Side-chain replacements in a minibinder against a sigma-70 region 2 protein

An aspartate set between two arginines marks a loop of the target, an RNA polymerase sigma-70 region 2 domain-containing protein from Gracilibacillus. Nonpolar helical residues lie beside it. All structures and outcomes here are computed, so each change in binding is a prediction rather than a measurement.

Target sequence: MEEFASILKEHEKMIFHLINKYQIQDIEGEFYQEGMIAVWHALQTYDQTKSKLSTYVYYCITRRFLNKIKKENSEREKFQIWFDQVTMEDIQIEDQLDVDSQLLIDIQNILSLKQWQWFVLFILRDRPVKEIADNFDVTENAVKNWGKQARPKIKLLLVEKEYL

Starting binder, 83 residues: DDDDDDDDSEEDRRRRRRRRAALFRRLIRVARSYLLRSNGGPPSIEAILAVAQRLFRLVMFLLNGIDGEDEEEDRARRRARRR

The predicted pose of the binder on its target:
Amino acid sequence: MEEFASILKEHEKMIFHLINKYQIQDIEGEFYQEGMIAVWHALQTYDQTKSKLSTYVYYCITRRFLNKIKKENSEREKFQIWFDQVTMEDIQIEDQLDVDSQLLIDIQNILSLKQWQWFVLFILRDRPVKEIADNFDVTENAVKNWGKQARPKIKLLLVEKEYL
Amino acid sequence: DDDDDDDDSEEDRRRRRRRRAALFRRLIRVARSYLLRSNGGPPSIEAILAVAQRLFRLVMFLLNGIDGEDEEEDRARRRARRR
């Protein structure tokens, strides 16, 4: 862990350099996170017979950033086709969550059943509200209300338990 | 004065970036634990990082006071872009 943290720290300036190079605002840190992923993958695939590590890492970060920029420029209407293919089976697979992380256990304990189902499906599994609503035979507003009630509870937990 | 102002602003940006990086690394461990229990086998690094990113975005939206409709639209946009 400390060895990985040291390696990531060593490449952090390269990530910020590329964020600036492509004029990315990165207010929510998304590109920084993609940069960290790129470093992780580069370290796992590096071949010293082909290049220097810094050259290879730079390439991996650059490629991942350009792919992300391209994807963010895609039209939203392709989005709907993917959602039409999502099935109830994807939602029901984890009827019983085996969570050993203390953070997720704490979240489950402070939420109602519906709020917990919202958190798992919307946050962890990244399912659209429409799909969740259809699966539970409720309105989209009902699902949105589950999230509206869950968010302040989760925020309070994060602050009180010093998870931040 | 100019040097102090520039140094303070740069140091504040570095501190925020370090705190966000530390949070993300913590969420990687949380995501791994979740997926190990959920999948019944070792999860891929890509799956771990995807869950960690979703958790990180939630935390950042909560801390920045972003409301649920803006979060919902943001996630819908991101789902579309994964294609």

The binder has three helices. At the start, V30 and Y34 of its first helix rest on target L104, while L55, L58 and L62 of its second cover a nonpolar patch that includes target F119, I123 and I154. From its third helix, R79 and R82 form salt bridges with the loop aspartate, target D126, and E71 pairs with target R151. Every replacement is in the binder, and each candidate is compared with the running best, initially this design.

(1) Predicted affinity after V30A+A76E stands level with that of the running best. In the first helix, the smaller A30 keeps contact with target L104 but no longer reaches L103. In the third, E76 only grazes target P128 and V129. These modest changes appear tolerable together, and neither is kept.

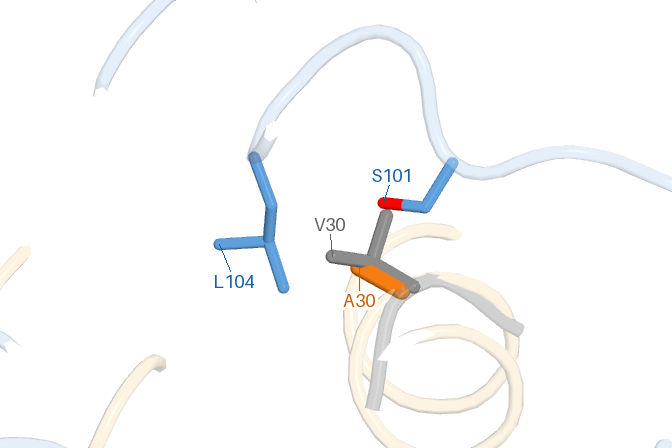
V30A near target S101 and L104, with the old binder overlaid on the new pose; the old side chain is gray, the new one orange and the target blue. The close-ups each come from a single predicted structure, whose polar contacts are dashed; the text goes by what most predictions agree on, which may be fewer bonds.

(2) The computed outcome of L27Q+E46H+R75M is a large loss of binding. Previously, binder L27 brushed target L103, E46 lay against target H41, and R75 rested on target F122. The variant cannot be placed reliably on the target, so its contacts are unknown and no single replacement can be blamed. It is discarded.

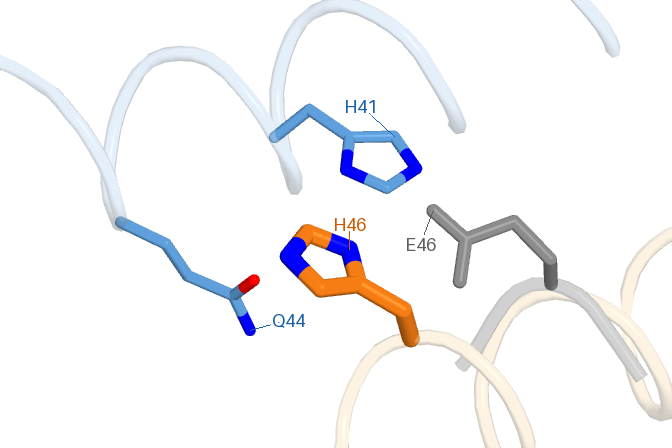
E46H beside target H41 and Q44, with the variant overlaid on the earlier pose.

(3) For the E73I variant, the interface is predicted to bind worse. This third-helix position makes no stable contact with either side chain, but the pose moves: binder E71 loses its salt bridge to target R151, and binder E72 and R75 leave target F122. Exchanging a charge for a branched hydrocarbon may disturb how the helix sits. E73 stays.

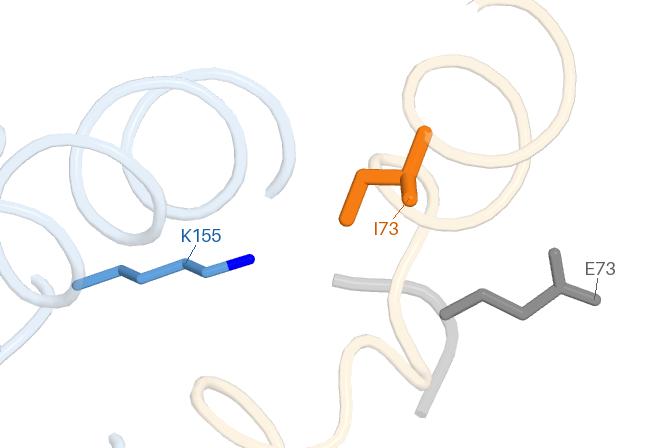
E73I near target K155, with the old binder overlaid on the new pose.

(4) Carrying F61Y, the binder forms a modelled interaction that is stronger than that of the running best. Neither ring holds a steady contact from this second-helix position, so local contacts do not explain the benefit of the added hydroxyl. The pose shifts, bringing binder I45 against target F83. This candidate becomes the running best.

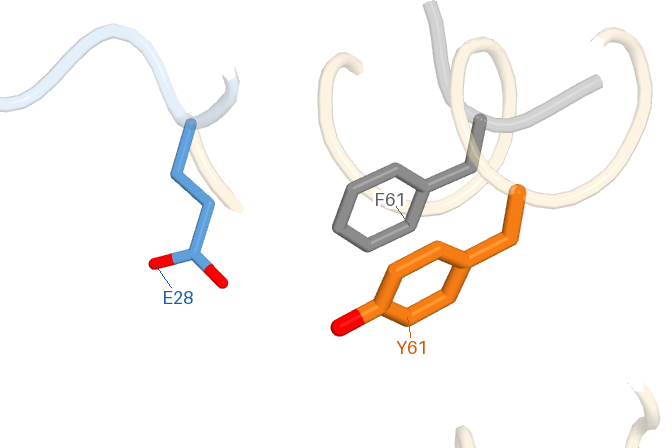
F61Y near target E28.

(5) Predicted affinity after F24M+R57H+R79L stands below that of the running best. Binder positions 24 and 57 have no lasting contact before or after. Binder R79, however, had a salt bridge to target D126 and hydrogen bonds to the backbone of D126 and R127, which a leucine side chain cannot supply. The binder adopts a different pose. Loss of the arginine is a plausible cause, though not an isolated one, and the set is dropped.

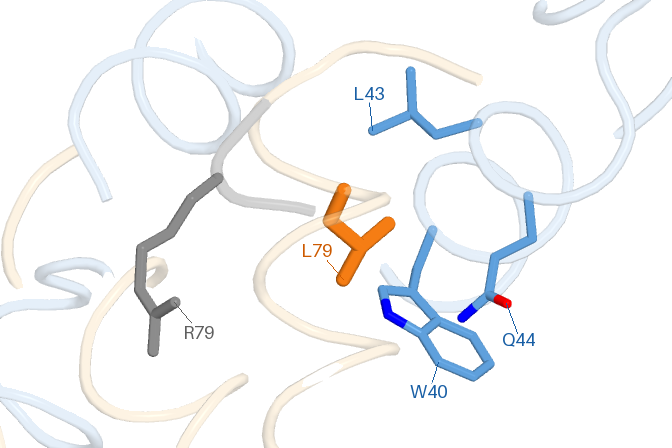
R79L with target W40, L43 and Q44, the old binder overlaid on the new pose.

(6) The computed outcome of D1S is no real change in binding. The binder's first residue stays clear of the target in both forms. A shift in pose removes the hydrogen bond from binder S33 to target S101 and the contact of binder I45 with target F83, suggesting that neither is essential. D1 remains.

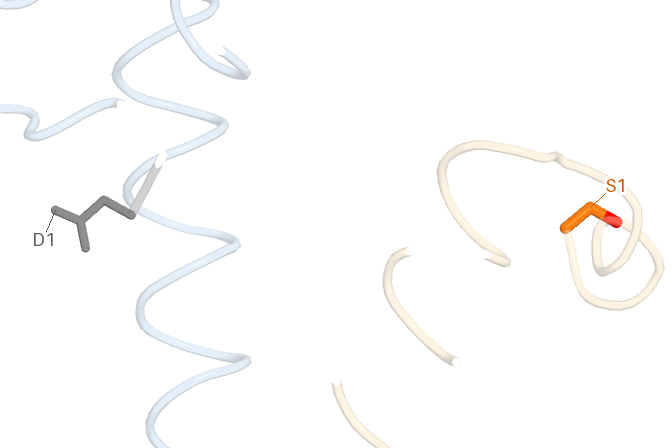
D1S, with no target residue close enough to be drawn.

(7) For the R19S+I45Q+Q53H variant, the interface is predicted to bind about as well as before. Binder position 19 gives up a glancing contact with target L164, and the polar Q45 leaves target F83 and only skims M88. Meanwhile, binder H53 gains a contact with target F79, and binder F24 with target V86. Gains may offset losses, and the running best is unchanged.

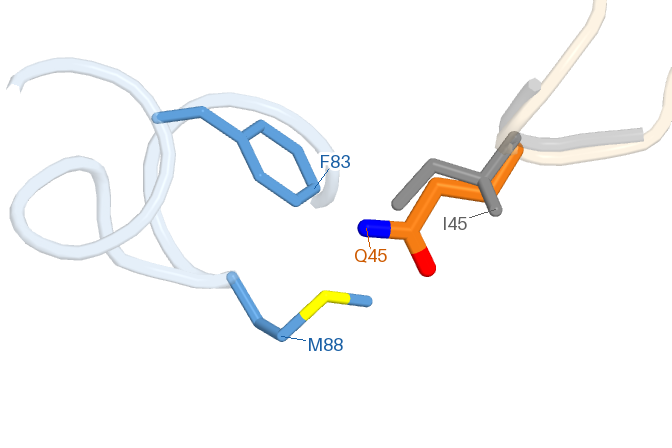
I45Q near target F83 and M88, with the old binder overlaid on the new pose.

(8) Carrying R54S+L58F, the binder is expected to interact more strongly with the target than the running best does. In the second helix, F58 retains the leucine's contacts with target F119 and I123 and also reaches I154, consistent with a larger ring filling this nonpolar patch better. S54 hydrogen-bonds to the backbone of target I123, where the arginine had bonded to that of L124 and paired with D126. Binder R75 now takes up a salt bridge with target D126. The two replacements share the credit and are carried forward.

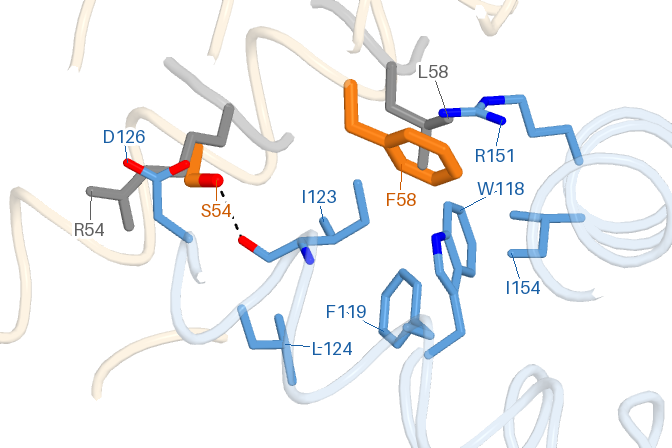
R54S+L58F among target F119, I123, L124, D126 and I154.

(9) Predicted affinity after R26Y stands level with that of the running best. This first-helix arginine had a salt bridge to target D100 and a hydrogen bond to the backbone of target Y163. The tyrosine loses these, stays against Y163 and adds target L103, while binder V30 parts from target D100. Polar bonds seem to be traded evenly for nonpolar contact, and this candidate is not adopted.

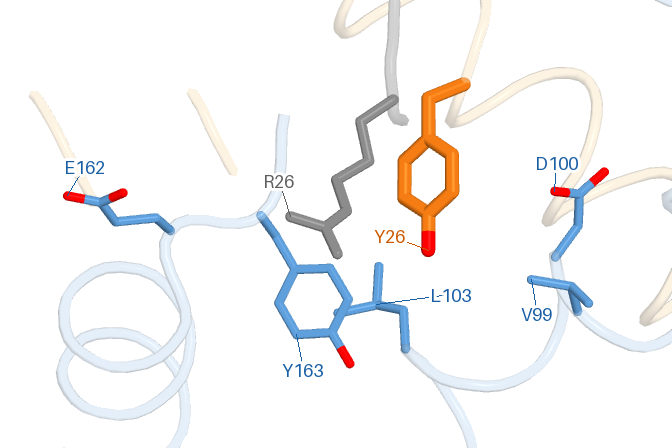
R26Y beside target D100, L103 and Y163.

(10) The computed outcome of R20Y+I45N+E46A is essentially unchanged binding. Binder Y20 newly lies against target R76 and F79 and hydrogen-bonds to R76. N45 gives up the isoleucine's contacts with target M88 and I91, and binder position 46 remains unengaged. Elsewhere, binder R15 and R16 pair with target E30, but R16 also approaches the like charge of target K68, and binder R29 loses its bridge to target D100. The effects may cancel, and none of the replacements is kept.

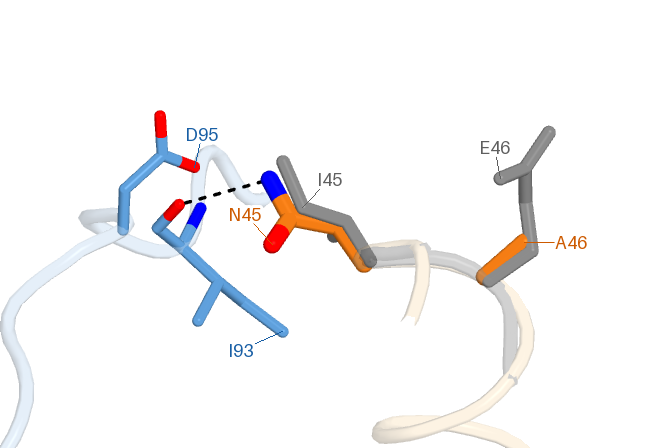
I45N+E46A near target I93 and D95, with the old binder overlaid on the new pose.

(11) For the S54R+G68L variant, the interface is predicted to bind much worse. The restored R54 bonds to the backbone of target L124 instead of I123 and touches D126. In the third helix, L68 presses on target K148 and R151, where glycine only grazed R151. Binder L55 leaves target F119, and binder L62 loses its backbone hydrogen bond to target K155. Added bulk may lever the second helix out of place, but the two effects are not separated. Both replacements are rejected.

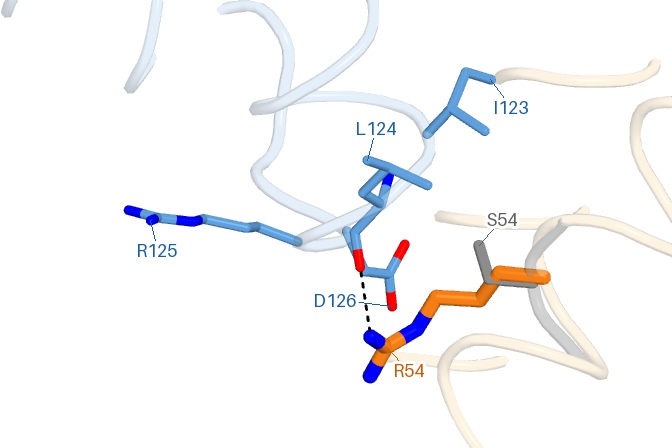
S54R beside target I123, L124, R125 and D126, with the old binder overlaid on the new pose.

(12) Carrying Q53E+S54N+R81A, the binder forms a modelled interaction that matches that of the running best. Binder positions 53 and 81 make no stable contact either way. N54 bonds to the backbone of target L124 rather than I123, so another small polar residue appears acceptable here. Binder R75 gains hydrogen bonds to the backbone of target F122 and I123, and binder R57 pairs with target E28, while the bond from binder L62 to target K155 is lost. The running best is retained.

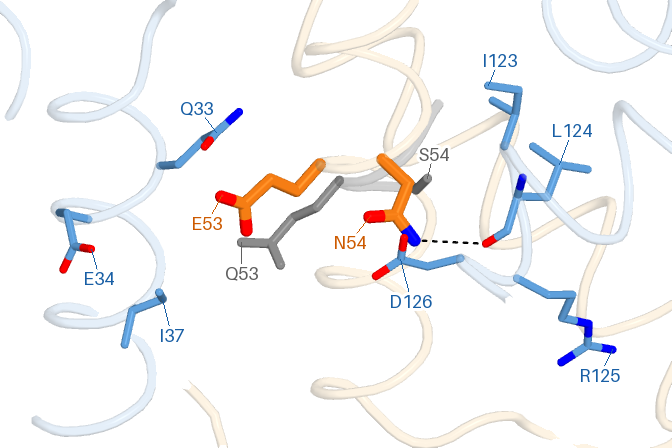
Q53E+S54N with target Q33, E34, I123 and L124.

(13) Predicted affinity after R26Y+I28H+R57F stands above that of the running best. Y26 exchanges the arginine's polar bonds for packing against target D100, L103, Y163 and L164. Two previously unengaged binder positions join in: H28 meets target I93, and F57 lies against target F79, Q80 and F83, an aromatic surface well suited to a phenyl ring. As the pose adjusts, binder F24, Q53 and F56 reach target I91, F83 and W82, respectively, while binder R29 and V30 leave target D100. Since R26Y alone was neutral, the gain probably needs one or both of the other replacements. All three are carried forward.

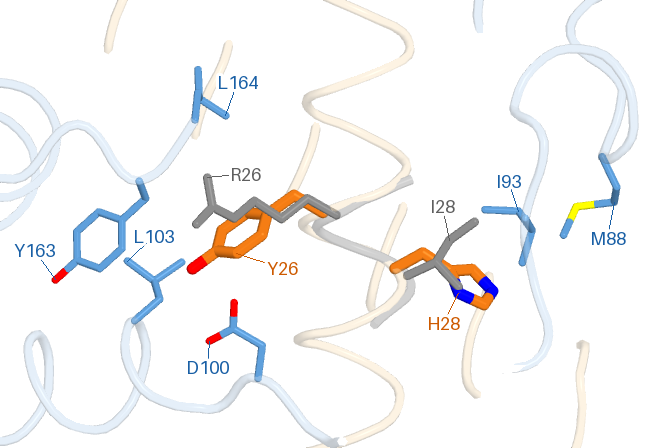
R26Y+I28H with target I93, D100, L103, Y163 and L164, the old binder overlaid on the new pose.

(14) The computed outcome of N39R+F56R+E71K is a severe loss of binding. No reliable pose emerges, so only the old contacts offer clues. Binder N39 brushed target R125, F56 rested on target W82, and E71 paired with target R151. The replacements would put positive charge near these target arginines and remove an aromatic contact, any of which could hurt. The set is discarded.

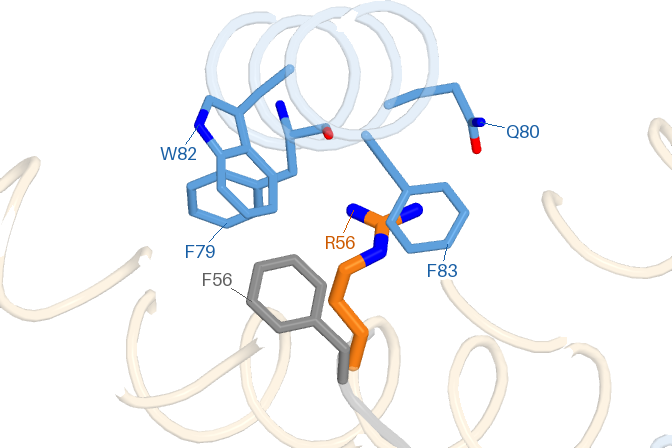
F56R near target F79, Q80, W82 and F83, with the variant overlaid on the earlier pose.

(15) For the Y61M variant, the interface is predicted to bind far worse. In the running best, binder Y61 now lies against target R76 and F79; with methionine, the complex has no dependable pose. A flat ring can sit against both an arginine and a phenylalanine, and a flexible thioether is probably a poor substitute. Y61 stays.

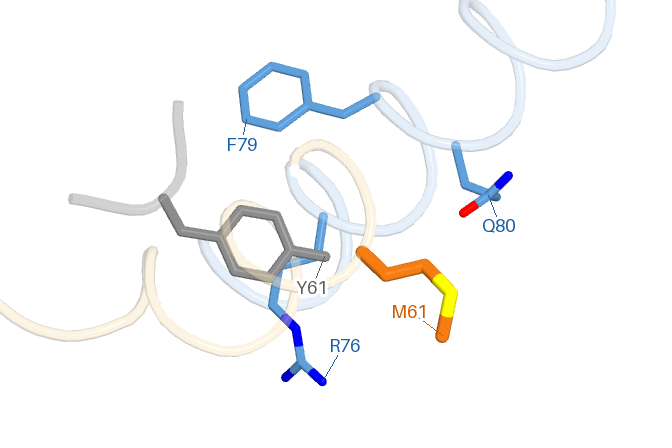
Y61M near target R76, F79 and Q80, with the variant overlaid on the earlier pose.

(16) Carrying D74Q+R75I, the binder forms a modelled interaction that is much weaker than that of the running best. Binder D74 had paired with target R76, while binder R75 paired with target D126 and lay on F122 and I123. Neither uncharged replacement holds any contact. The pose moves, separating binder Y61 from target R76 and F57 from target Q80, and new contacts such as binder F58 with target W118 do not compensate. The charged pair probably secures the third helix, and it is retained.

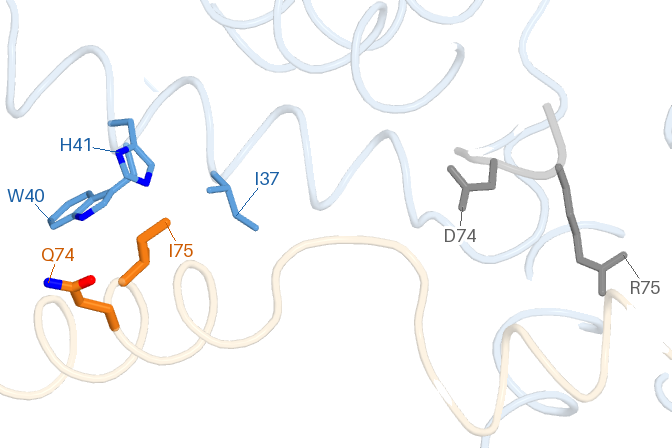
D74Q+R75I with target I37, W40 and H41, the old binder overlaid on the new pose.

(17) Predicted affinity after V51F+E72Q stands below that of the running best. Binder F51 sits more fully on target L124 than the valine did, but binder Y34 loses its hydrogen bond and packing with target R125. Binder Q72 keeps target F122 and V129 but loses K144, whose charge favors glutamate. Either crowding or the lost charge could be responsible, and neither replacement is kept.

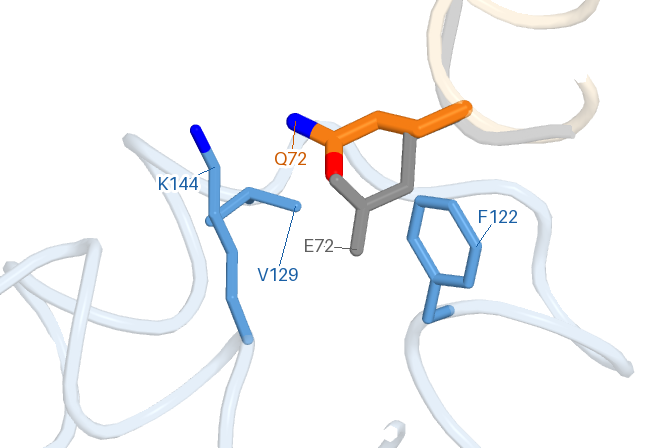
E72Q beside target F122, V129 and K144, with the old binder overlaid on the new pose.

The overall best is candidate 13, which carries R26Y+I28H+R54S+R57F+L58F+F61Y. It is predicted to bind far better than the starting design, and its interface is modelled with confidence.

Final sequence: DDDDDDDDSEEDRRRRRRRRAALFRYLHRVARSYLLRSNGGPPSIEAILAVAQSLFFFVMYLLNGIDGEDEEEDRARRRARRR

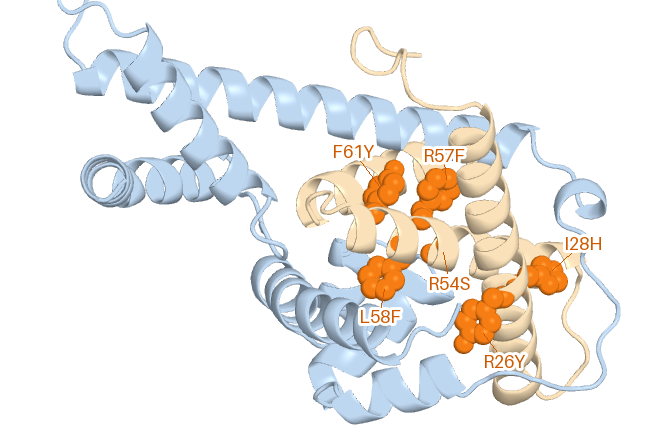
The final complex, with the target pale blue, the binder pale orange and side chains that differ from the start as orange spheres.

The predictions favor a second helix that covers two largely nonpolar target surfaces. Binder F58, with L55, V59 and L62, covers target F119, I123, L124, I154 and L158, while aromatic residues at binder 56, 57 and 61 meet target R76, F79, W82 and F83. Y61 has the most direct support, from single replacements; the others are inferred from combined changes and contacts. A small polar residue suits binder 54, beside the backbone of target I123 and L124. On the first helix, binder Y26 and Y34 pack around target L103, L104 and Y163, although arginine serves about as well at 26 when tested alone.

The predictions also favor complementary charges on the third helix: arginines at binder 75, 79 and 82 for target D126, and acidic residues at 71, 72 and 74 for target R151, K144 and R76. They disfavor methionine at binder 61, isoleucine at 73, and combinations that remove or reverse those charges, put arginine at 56, or add bulk at 51 or 68.